Scientist: A glutamate sits just ahead of a histidine-arginine-histidine run in a loop of our target, a cupin domain-containing protein from a Chloroflexota bacterium. The binder facing it is an antibody Fv.

The target sequence: MPSVRLSDLEPLELIAGVSARIASSENIMLSHVEFDEGCQVPEHRHPNEQCGIVISGRIRFTIAGEEHVVEAGDFFMIPPNEIHSAVAIDGPAVALDIFVPPRSDYLERRNQAFGG

The starting design: VH: QVQLVQSGAEVKKPGASVKVSCKASGYTFTLYYMHWVRQAPGQGLEWMGWISPYSGTTNYTQMFQGRVTMTRDTSISTAYMEVSRLRSDDTAVYYCARNDYLGAFSINLDVWGKGTTVTVSS VL: QSALTQPPSASGSPGQSVTISCTGTSSDVVSFDSVSWYQQHPGKAPKLMIYEVNKRASGVPDRFSGSKSGNTASLTVSGLQAEDEADYYCSSLGRNNYAVFGGGTKLTVL

Predicted starting complex, target first:
């Protein structure tokens, strides 16, 4: 299917107040992430290279110990295995995350949540 | 080999402080949360909190807010846990245990120290 | 107060199976996608057996298995052996990365 409507994707709650709608090809994952105001993804790392764009709102990323406030319309880049965290500030936020290769843990969690 | 080596047993009087160390070896210290868990004699495991050795950020259980301080020294791959204003019911074995940042959304304490016995008596 | 409840004891005969439960009081306190299980022999540090509900830690025999249903996670030990006699704790991750331990279950091999 060359296109996917977001409304056809089920939201996966990653943690409280942070959910994602996921579409993945063999080599690339798209993750449309919604943050409730002040909700955060804690410090973590993964082997997948991550980049993306903030679609709405403002997100403060901490990447390699440095804070970056990313506004709507702006890009972010997170190298493989780099420790990072993210929090929505001044209201809710939406971002598109792109992972190369796809996050196998997200796919496993989606299958467990919606495969039943 | 991955190893967490804790400091030796301590005997303290009520009102004193104790600082337990946990030296890591065999892995990259800053890629794992360090958790502290205690166990009073004959009792279950009680989670105290964690520290990120990467950032120094801490998170403590409500019961220990204001009495516990977790720190680290990345130059010697060592985490520290200090409890102040000790009471007799703080007598316990204190464990350090690590959790990979890959599993930051889950708890999988895969390596534990052997524990440090702290006895608080008058 | 602990959000994870375990029975205080369980028992079985050698070769049998035993299931130990870990029940949460509310999903807004703990996540059942993150349940882990620890074995502790007297005088020893806990040992990770199962993580993320059903994944076995390195070196853990496949007779140890985990599962969940609703607000209850379960550890099943099949083919019971004398060395399985120990205390077993469940743990999970709550909101804002707080960890919680269950009260523990003493497993006796008869």
């Amino acid at each position: 299917m060359p296109s996917v409507r977001l409304s056809d994707l089920e939201p996966l709650e990653l943690i409280a107040g942070v959910s994602a709608r996921i579409a993945s090809s063999e080599n690339i994952m798209l993750s449309h992430v919604e943050f409730d105001e002040g909700c955060q993804v804690p410090e973590h790392r993964h082997p997948n290279e991550q980049c993306g764009i903030v679609i709405s709102g403002r997100i403060r990323f901490t990447i390699a110990g440095e804070e970056h406030v990313v506004e709507a319309g702006d890009f972010f880049m997170i190298p493989p295995n780099e420790i990072h965290s993210a929090v929505a500030i001044d209201g809710p936020a939406v971002a598109l995350d792109i992972f190369v290769p796809p996050r196998s843990d997200y796919l496993e969690r989606r299958n467990q949540a919606f495969g039943g | 080999q991955v190893q967490l080596v804790q400091s030796g047993a301590e005997v303290k009087k009520p009102g004193a402080s104790v600082k337990v160390s946990c030296k890591a070896s065999g892995y990259t210290f800053t890629l794992y949360y360090m958790h502290w868990v205690r166990q009073a004699p004959g009792q279950g495991l009680e989670w105290m909190g964690w520290i990120s050795p990467y950032s120094g950020t801490t998170n403590y259980t409500q019961m220990f807010q204001g009495r516990v301080t977790m720190t680290r020294d990345t130059s010697i791959s060592t985490a520290y846990m200090e409890v102040s204003r000790l009471r007799s019911d703080d007598t316990a074995v204190y464990y350090c245990a690590r959790n990979d940042y890959l599993g930051a959304f889950s708890i999988n304490l895969d390596v534990w120290g052997k524990g440090t016995t702290v006895t608080v008596s008058s | 107060q602990s959000a994870l409840t375990q029975p205080p004891s369980a028992s079985g005969s050698p070769g049998q199976s035993v299931t130990i439960s870990c029940t949460g009081t509310s999903s807004d306190v703990v996540s059942f996608d993150s349940v882990s299980w620890y074995q502790q022999h007297p005088g020893k540090a806990p040992k990770l057996m199962i993580y993320e509900v059903n994944k076995r830690a390195s070196g853990v025999p496949d007779r140890f298995s985990g599962s969940k249903s609703g607000n209850t996670a379960s550890l099943t030990v099949s083919g019971l052996q004398a060395e399985d006699e120990a205390d077993y704790y469940c743990s999970s991750l709550g909101r804002n990365n707080y960890a919680v331990f269950g009260g523990g279950t003493k497993l006796t091999v008869l």

Numbering is sequential along each chain, with H: for heavy, L: for light and no prefix for the target. Where do we begin?

Colleague: All structures and outcomes here are computed, and none is confirmed by experiment. That glutamate, Glu43, hydrogen-bonds to H:Ser52 and H:Ser55, while CDR-H3 lies across Ile15 and the stretch from Val41 to Arg45. Each round modifies the best design so far, the parent.

Scientist: What is expected from H:tyrosine 54 to tryptophan, H:aspartate 100 to glycine and H:leucine 102 to methionine?

Colleague: Binding is likely much impaired, and no reliable pose emerges. In the parent, H:Tyr54 rests on Ile83, H:Asp100 forms a salt bridge with Arg45, and H:Leu102 lies against that arginine. Glycine removes the charge and may loosen the loop, but any of the three could be responsible.

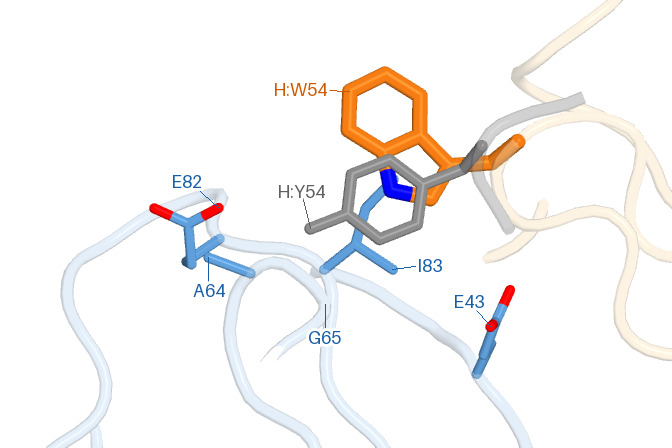
H:tyrosine 54 to tryptophan near Glu43, Gly65 and Ile83, with the old side chain gray, the new one orange and target residues blue. Each close-up shows one of several predicted models, with close polar atoms joined by dashes; the description keeps to bonds found in a majority of the models.

Scientist: Are H:tyrosine 54 to leucine and H:serine 55 to asparagine tolerated?

Colleague: No, predicted affinity falls sharply, again without a trustworthy pose. These CDR-H2 residues touch Ile83 and Glu43 in the parent. Leucine lacks the flat ring, and asparagine may be too long to reproduce serine's hydrogen bond.

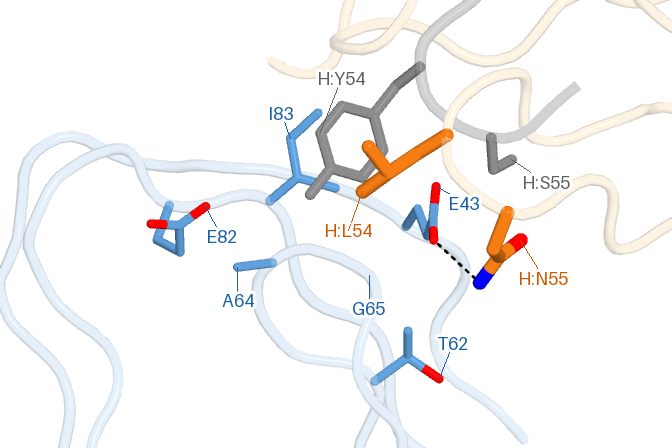
H:tyrosine 54 to leucine and H:serine 55 to asparagine near Glu43 and Ile83.

Scientist: Do H:leucine 31 to tyrosine, L:aspartate 33 to threonine and L:serine 34 to proline improve recognition?

Colleague: Yes, predicted recognition improves, making this the parent. H:Tyr31 in CDR-H1 covers Arg45 and Ile83 as leucine did, and a ring may suit the arginine's flat end better. L:Thr33 only grazes Arg109, like the aspartate, and L:Pro34 now brushes it too, while L:Asn97 leaves Pro42. Such small shifts don't single out a cause.

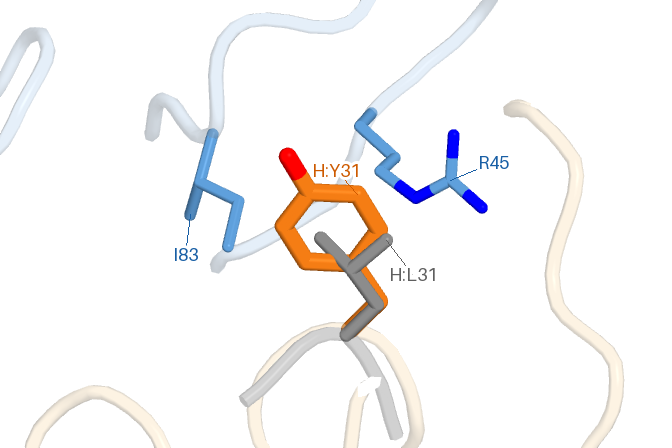
H:leucine 31 to tyrosine beside Arg45 and Ile83.

Scientist: After H:phenylalanine 105 to isoleucine and L:phenylalanine 32 to tyrosine, how does binding compare?

Colleague: It is modelled as far weaker. H:Phe105 nestles among Ile15, Val41, Pro42 and His44, whereas isoleucine only skims Val41 and other nearby residues, perhaps because a short, branched chain cannot fill that space. L:Tyr32 keeps the backbone hydrogen bond to Arg109 but loses the packing on Glu13.

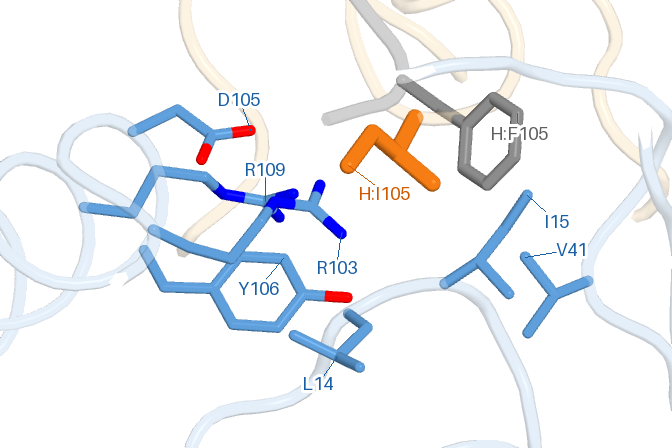
H:phenylalanine 105 to isoleucine near Leu14, Ile15, Val41 and Tyr106.

Scientist: What is the forecast for H:tyrosine 32 to tryptophan with H:tyrosine 33 to asparagine?

Colleague: Binding is likely impaired. Neither residue at H:32 holds a steady contact. H:Tyr33, however, lies against Glu43 and hydrogen-bonds to its backbone, and the shorter asparagine hardly reaches it. L:Phe32 picks up Ala113, but H:Phe105 slips off Pro42 and H:Tyr54 loses the parent's bond to the Gly65 backbone.

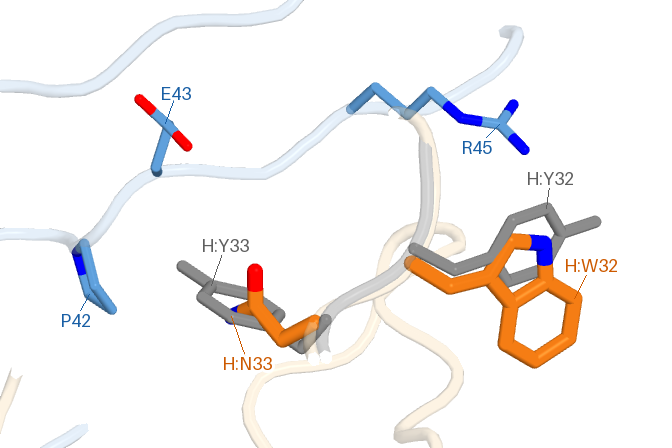
H:tyrosine 33 to asparagine and H:tyrosine 32 to tryptophan near Pro42, Glu43 and Arg45.

Scientist: Does affinity survive H:serine 55 to threonine, H:phenylalanine 105 to methionine and L:phenylalanine 32 to tyrosine?

Colleague: No, a large loss is predicted, with no dependable pose to inspect. Threonine's extra methyl might disturb the bond to Glu43, and flexible methionine may be a poor substitute for a rigid ring against Ile15 and His44.

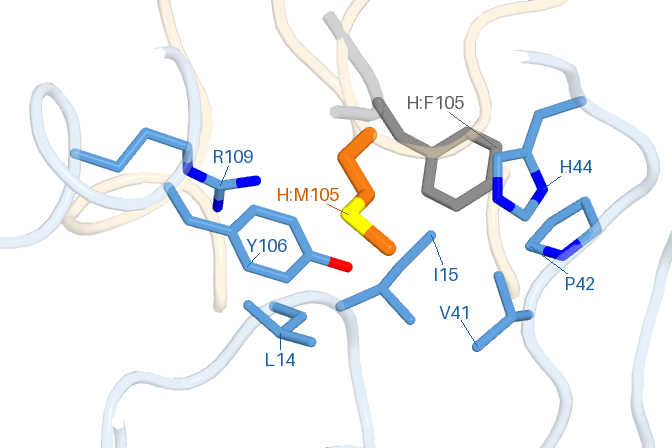
H:phenylalanine 105 to methionine near Ile15, Val41, Pro42 and His44.

Scientist: Is the target better recognized with H:tyrosine 31 to glutamate, H:phenylalanine 105 to alanine and L:arginine 95 to tyrosine?

Colleague: No, computed recognition is much worse. H:Glu31 scarcely meets Arg45 or Ile83, despite a charge complementary to the arginine. H:Ala105 gives up the ring's hydrophobic contacts, and L:Tyr95 in CDR-L3 trades a salt bridge with Glu13 for contact with Ala16. Each loss could contribute.

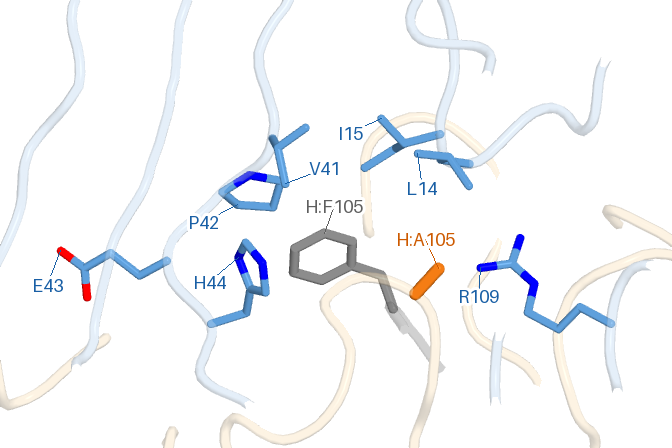
H:phenylalanine 105 to alanine near Ile15, Val41, Pro42 and His44.

Scientist: How does the binder fare with H:tyrosine 33 to arginine and L:phenylalanine 32 to arginine?

Colleague: It is expected to bind worse than the parent. L:Arg32 preserves phenylalanine's contacts with Glu13 and Arg109. H:Arg33 still bonds to the Glu43 backbone but no longer packs against that residue, and H:Phe105 loses Pro42. Neither arginine gains a salt bridge, so nearby acids apparently don't guarantee a reward for positive charge.

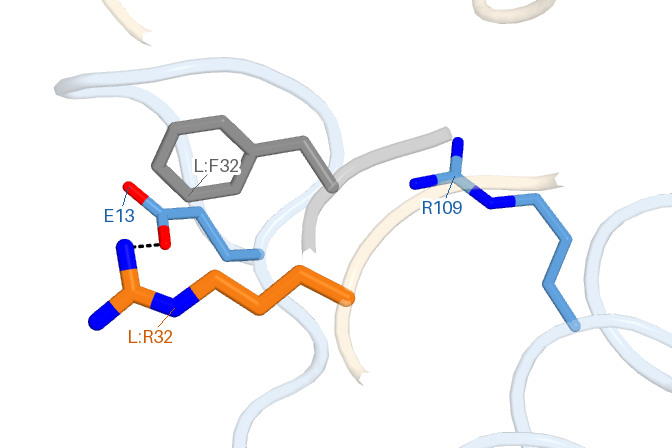
L:phenylalanine 32 to arginine beside Glu13 and Arg109.

Scientist: What should we expect of H:tyrosine 54 to glutamate and L:valine 53 to glutamate?

Colleague: Binding is likely far poorer, and the pose is uncertain. L:Val53 in CDR-L2 only brushes Gln112 in the parent, whereas H:Tyr54 engages Ile83 and the Gly65 backbone. An acid there plausibly suits neither the hydrophobic isoleucine nor nearby Glu43.

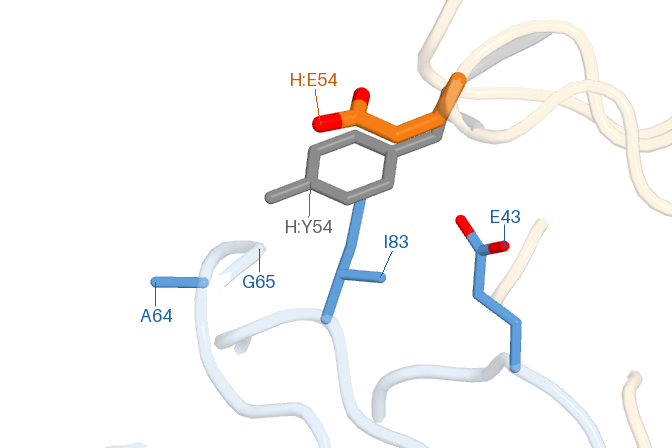
H:tyrosine 54 to glutamate near Glu43, Gly65 and Ile83.

Scientist: Can the interface accommodate H:serine 52 to arginine and L:arginine 95 to tryptophan?

Colleague: No, predicted affinity drops steeply, with no convincing pose. The substitutions remove a hydroxyl bonded to Glu43 and a charge paired with Glu13. Arginine could pair with Glu43 in principle, but may not fit where serine does.

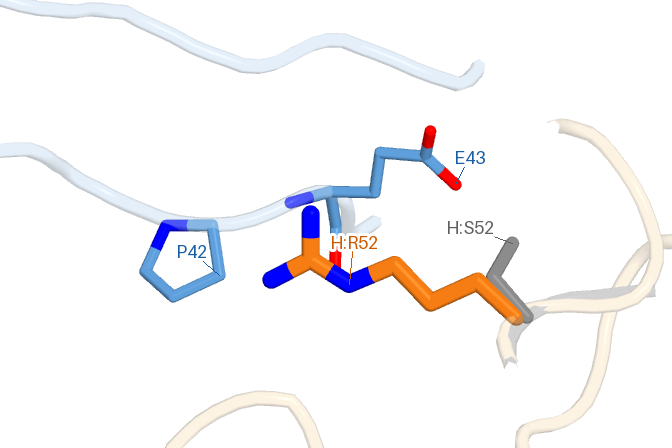
H:serine 52 to arginine near Pro42 and Glu43, laid onto the parent's pose.

Scientist: Does recognition benefit from H:serine 52 to glutamate with H:leucine 102 to tyrosine?

Colleague: No, it is predicted to worsen greatly, and the placement is unreliable. H:Leu102 has only glancing contact with Arg45, His46 and Asp105 in this parent. H:Glu52 would confront Glu43 with a like charge, and shares arginine's possible problem of size.

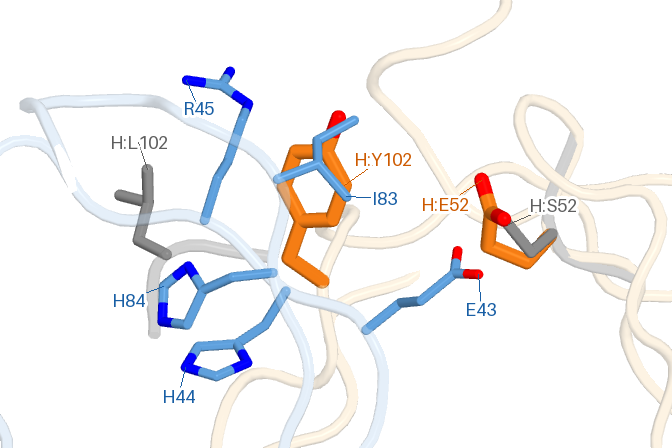
H:leucine 102 to tyrosine and H:serine 52 to glutamate near Glu43, His44 and Arg45, laid onto the parent's pose.

Scientist: Where does binding stand after H:tyrosine 101 to isoleucine, H:leucine 102 to glutamate and L:phenylalanine 32 to tyrosine?

Colleague: It is modelled as stronger, and all three carry forward. H:Tyr101 touches just His44, while isoleucine also reaches Arg45 and Ile83 and allows a backbone-to-backbone hydrogen bond with Arg45. H:Glu102 forms a salt bridge with Arg45 and lies against Pro47. L:Tyr32 adds Ala113 and Phe114 to its contacts. Its presence here suggests that the earlier losses involving it owe more to the accompanying substitutions.

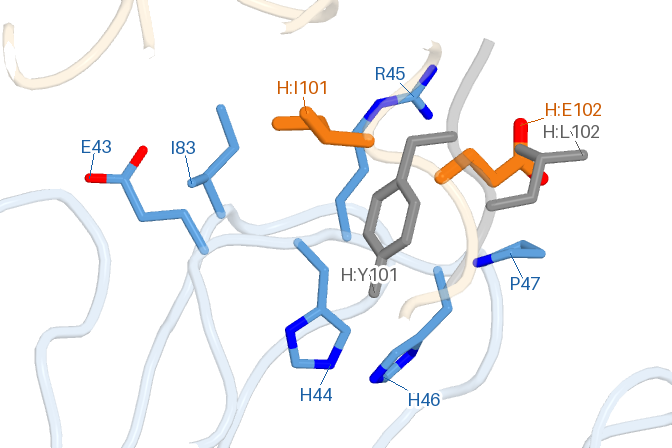
H:tyrosine 101 to isoleucine and H:leucine 102 to glutamate near His44, Arg45, Pro47 and Ile83.

Scientist: What is predicted for H:tyrosine 31 to histidine, L:threonine 33 to isoleucine and L:proline 34 to serine?

Colleague: Binding is likely impaired. H:His31 gains a hydrogen bond to Arg45 but lets go of Ile83. L:Ile33 settles against Arg109 as L:Ser34 loses the proline's contact with it, and H:Ile101 parts from His44. The new bond seemingly cannot offset the lost packing.

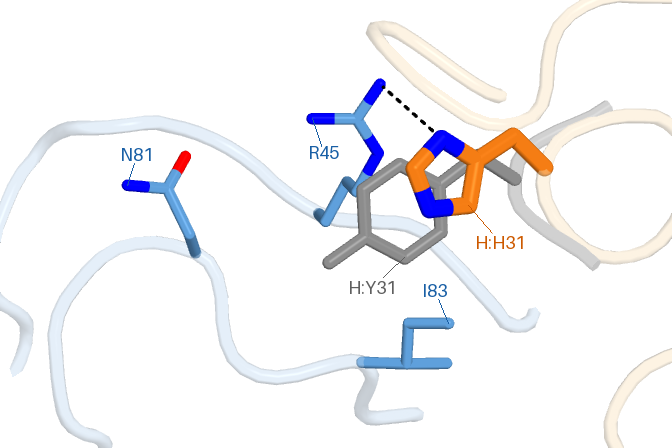
H:tyrosine 31 to histidine near Arg45, Asn81 and Ile83.

Scientist: Are H:glycine 103 to arginine and L:valine 53 to asparagine tolerated?

Colleague: Yes, predicted affinity even improves, so this becomes the parent. L:Asn53 hydrogen-bonds to the helix residue Gln112, which valine merely rests against, and H:Ile101 gains Glu43. Yet H:Arg103 makes no lasting contact, and Arg45 loses its backbone bonds to H:101 and H:103 and its salt bridge with H:Glu102. The amide pairing may help, but the contacts don't fully explain the gain.

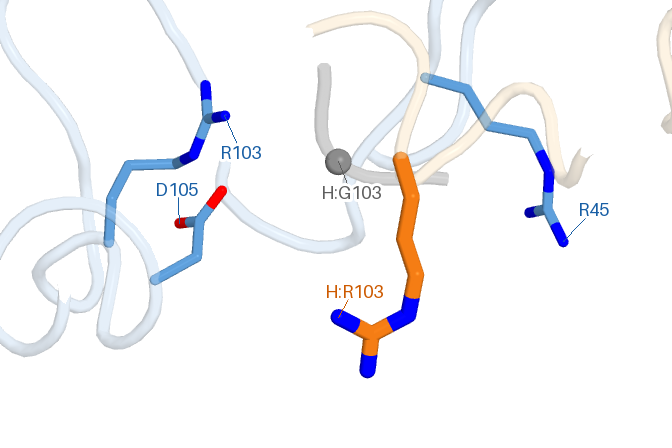
H:glycine 103 to arginine near the target's Arg45, Arg103 and Asp105.

Scientist: Do L:asparagine 96 to glycine and L:tyrosine 98 to threonine confer better recognition?

Colleague: Yes, computed recognition improves, and both are kept. Neither position has a steady target contact before or after. Their neighbors change instead: L:Leu93 meets Ile15, and L:Asn97 touches Pro42 and hydrogen-bonds to the Gln40 backbone. Smaller residues may let CDR-L3 settle closer.

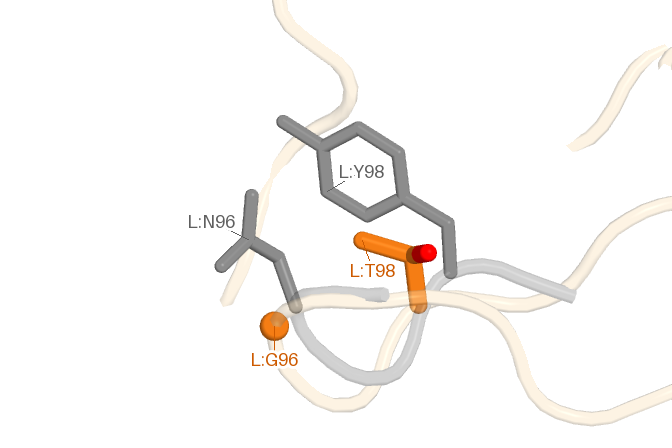
L:asparagine 96 to glycine and L:tyrosine 98 to threonine, with no target residue close enough to draw.

Scientist: Following H:phenylalanine 105 to leucine and L:tyrosine 32 to phenylalanine, how does it compare with the parent?

Colleague: It is expected to bind worse. H:Leu105 holds Ile15 and Pro42 but misses Val41, His44 and Tyr106, all of which the ring reaches in this parent. L:Phe32 loses the backbone bond to Arg109 and only skims Glu13. L:Leu93 also leaves Ile15, and L:Asn97 its bond to Gln40. Hydrophobicity alone seems insufficient at H:105, though the two substitutions can't be separated.

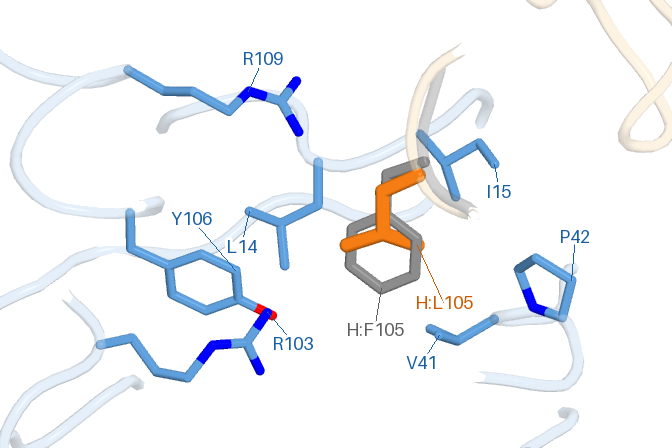
H:phenylalanine 105 to leucine near Ile15, Val41, Pro42 and Tyr106.

Scientist: What is the outlook for L:asparagine 54 to phenylalanine and L:lysine 55 to histidine?

Colleague: Binding is likely comparable, and the parent stays. L:Phe54 lies against Glu108 and Gln112, where asparagine only grazes the latter. L:His55 replaces the salt bridge to Glu108 with a hydrogen bond and packing. The gains and losses may cancel.

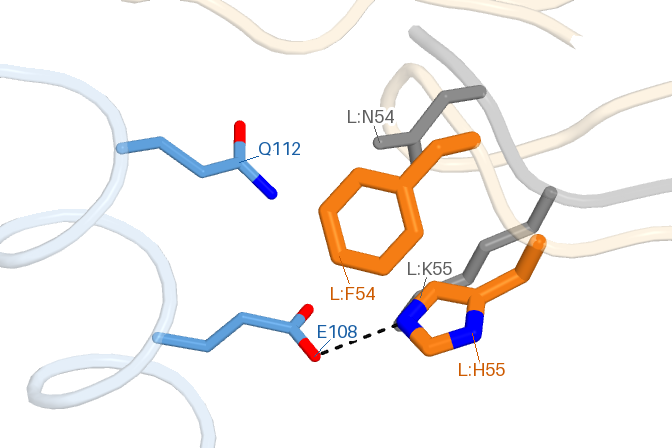
L:asparagine 54 to phenylalanine and L:lysine 55 to histidine beside Glu108 and Gln112.

Scientist: Which design is best overall?

Colleague: The one completed by L:Gly96 and L:Thr98. It also carries H:Tyr31, H:Ile101, H:Glu102, H:Arg103, L:Tyr32, L:Thr33, L:Pro34 and L:Asn53. Its modelled interface is confident, and it is predicted to bind far better than the start.

Its sequence: VH: QVQLVQSGAEVKKPGASVKVSCKASGYTFTYYYMHWVRQAPGQGLEWMGWISPYSGTTNYTQMFQGRVTMTRDTSISTAYMEVSRLRSDDTAVYYCARNDIERAFSINLDVWGKGTTVTVSS VL: QSALTQPPSASGSPGQSVTISCTGTSSDVVSYTPVSWYQQHPGKAPKLMIYENNKRASGVPDRFSGSKSGNTASLTVSGLQAEDEADYYCSSLGRGNTAVFGGGTKLTVL

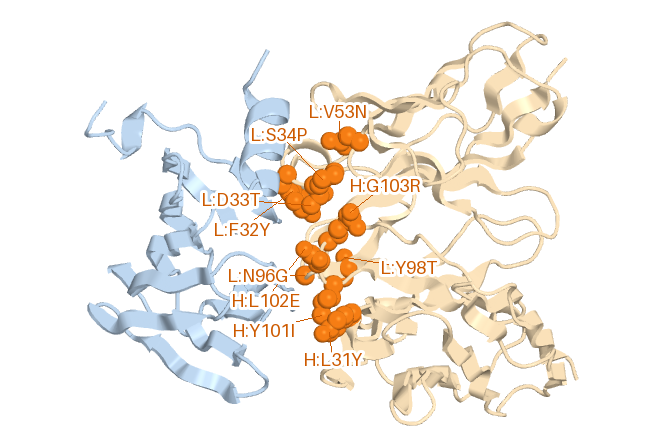
The whole final complex, with the target pale blue, the binder pale orange and side chains that differ from the start as orange spheres.

Scientist: So what does this target want from a binder?

Colleague: Substitutions always come in groups here, so preferences at single positions are inferences. The predictions favor phenylalanine at H:105, set among Ile15, Val41, Pro42, His44 and Tyr106. Around Glu43 they favor small hydroxyls at H:52 and H:55 and tyrosine at H:33. Ile83 and Arg45 suit broad packing, supplied by H:Tyr31 and H:Ile101, with H:Tyr54 on the former and H:Glu102 on the latter.

On the light chain, they favor L:Tyr32 and L:Pro34 by Arg109, a hydrogen-bonding partner for Gln112 at L:53, and small residues flanking L:Asn97. L:54 and L:55 appear more permissive. They argue against non-aromatic residues at H:105, larger ones at H:52 or H:55, replacing H:Tyr33 or H:Tyr54, and giving up a well-packed ring merely to put an opposite charge near the target.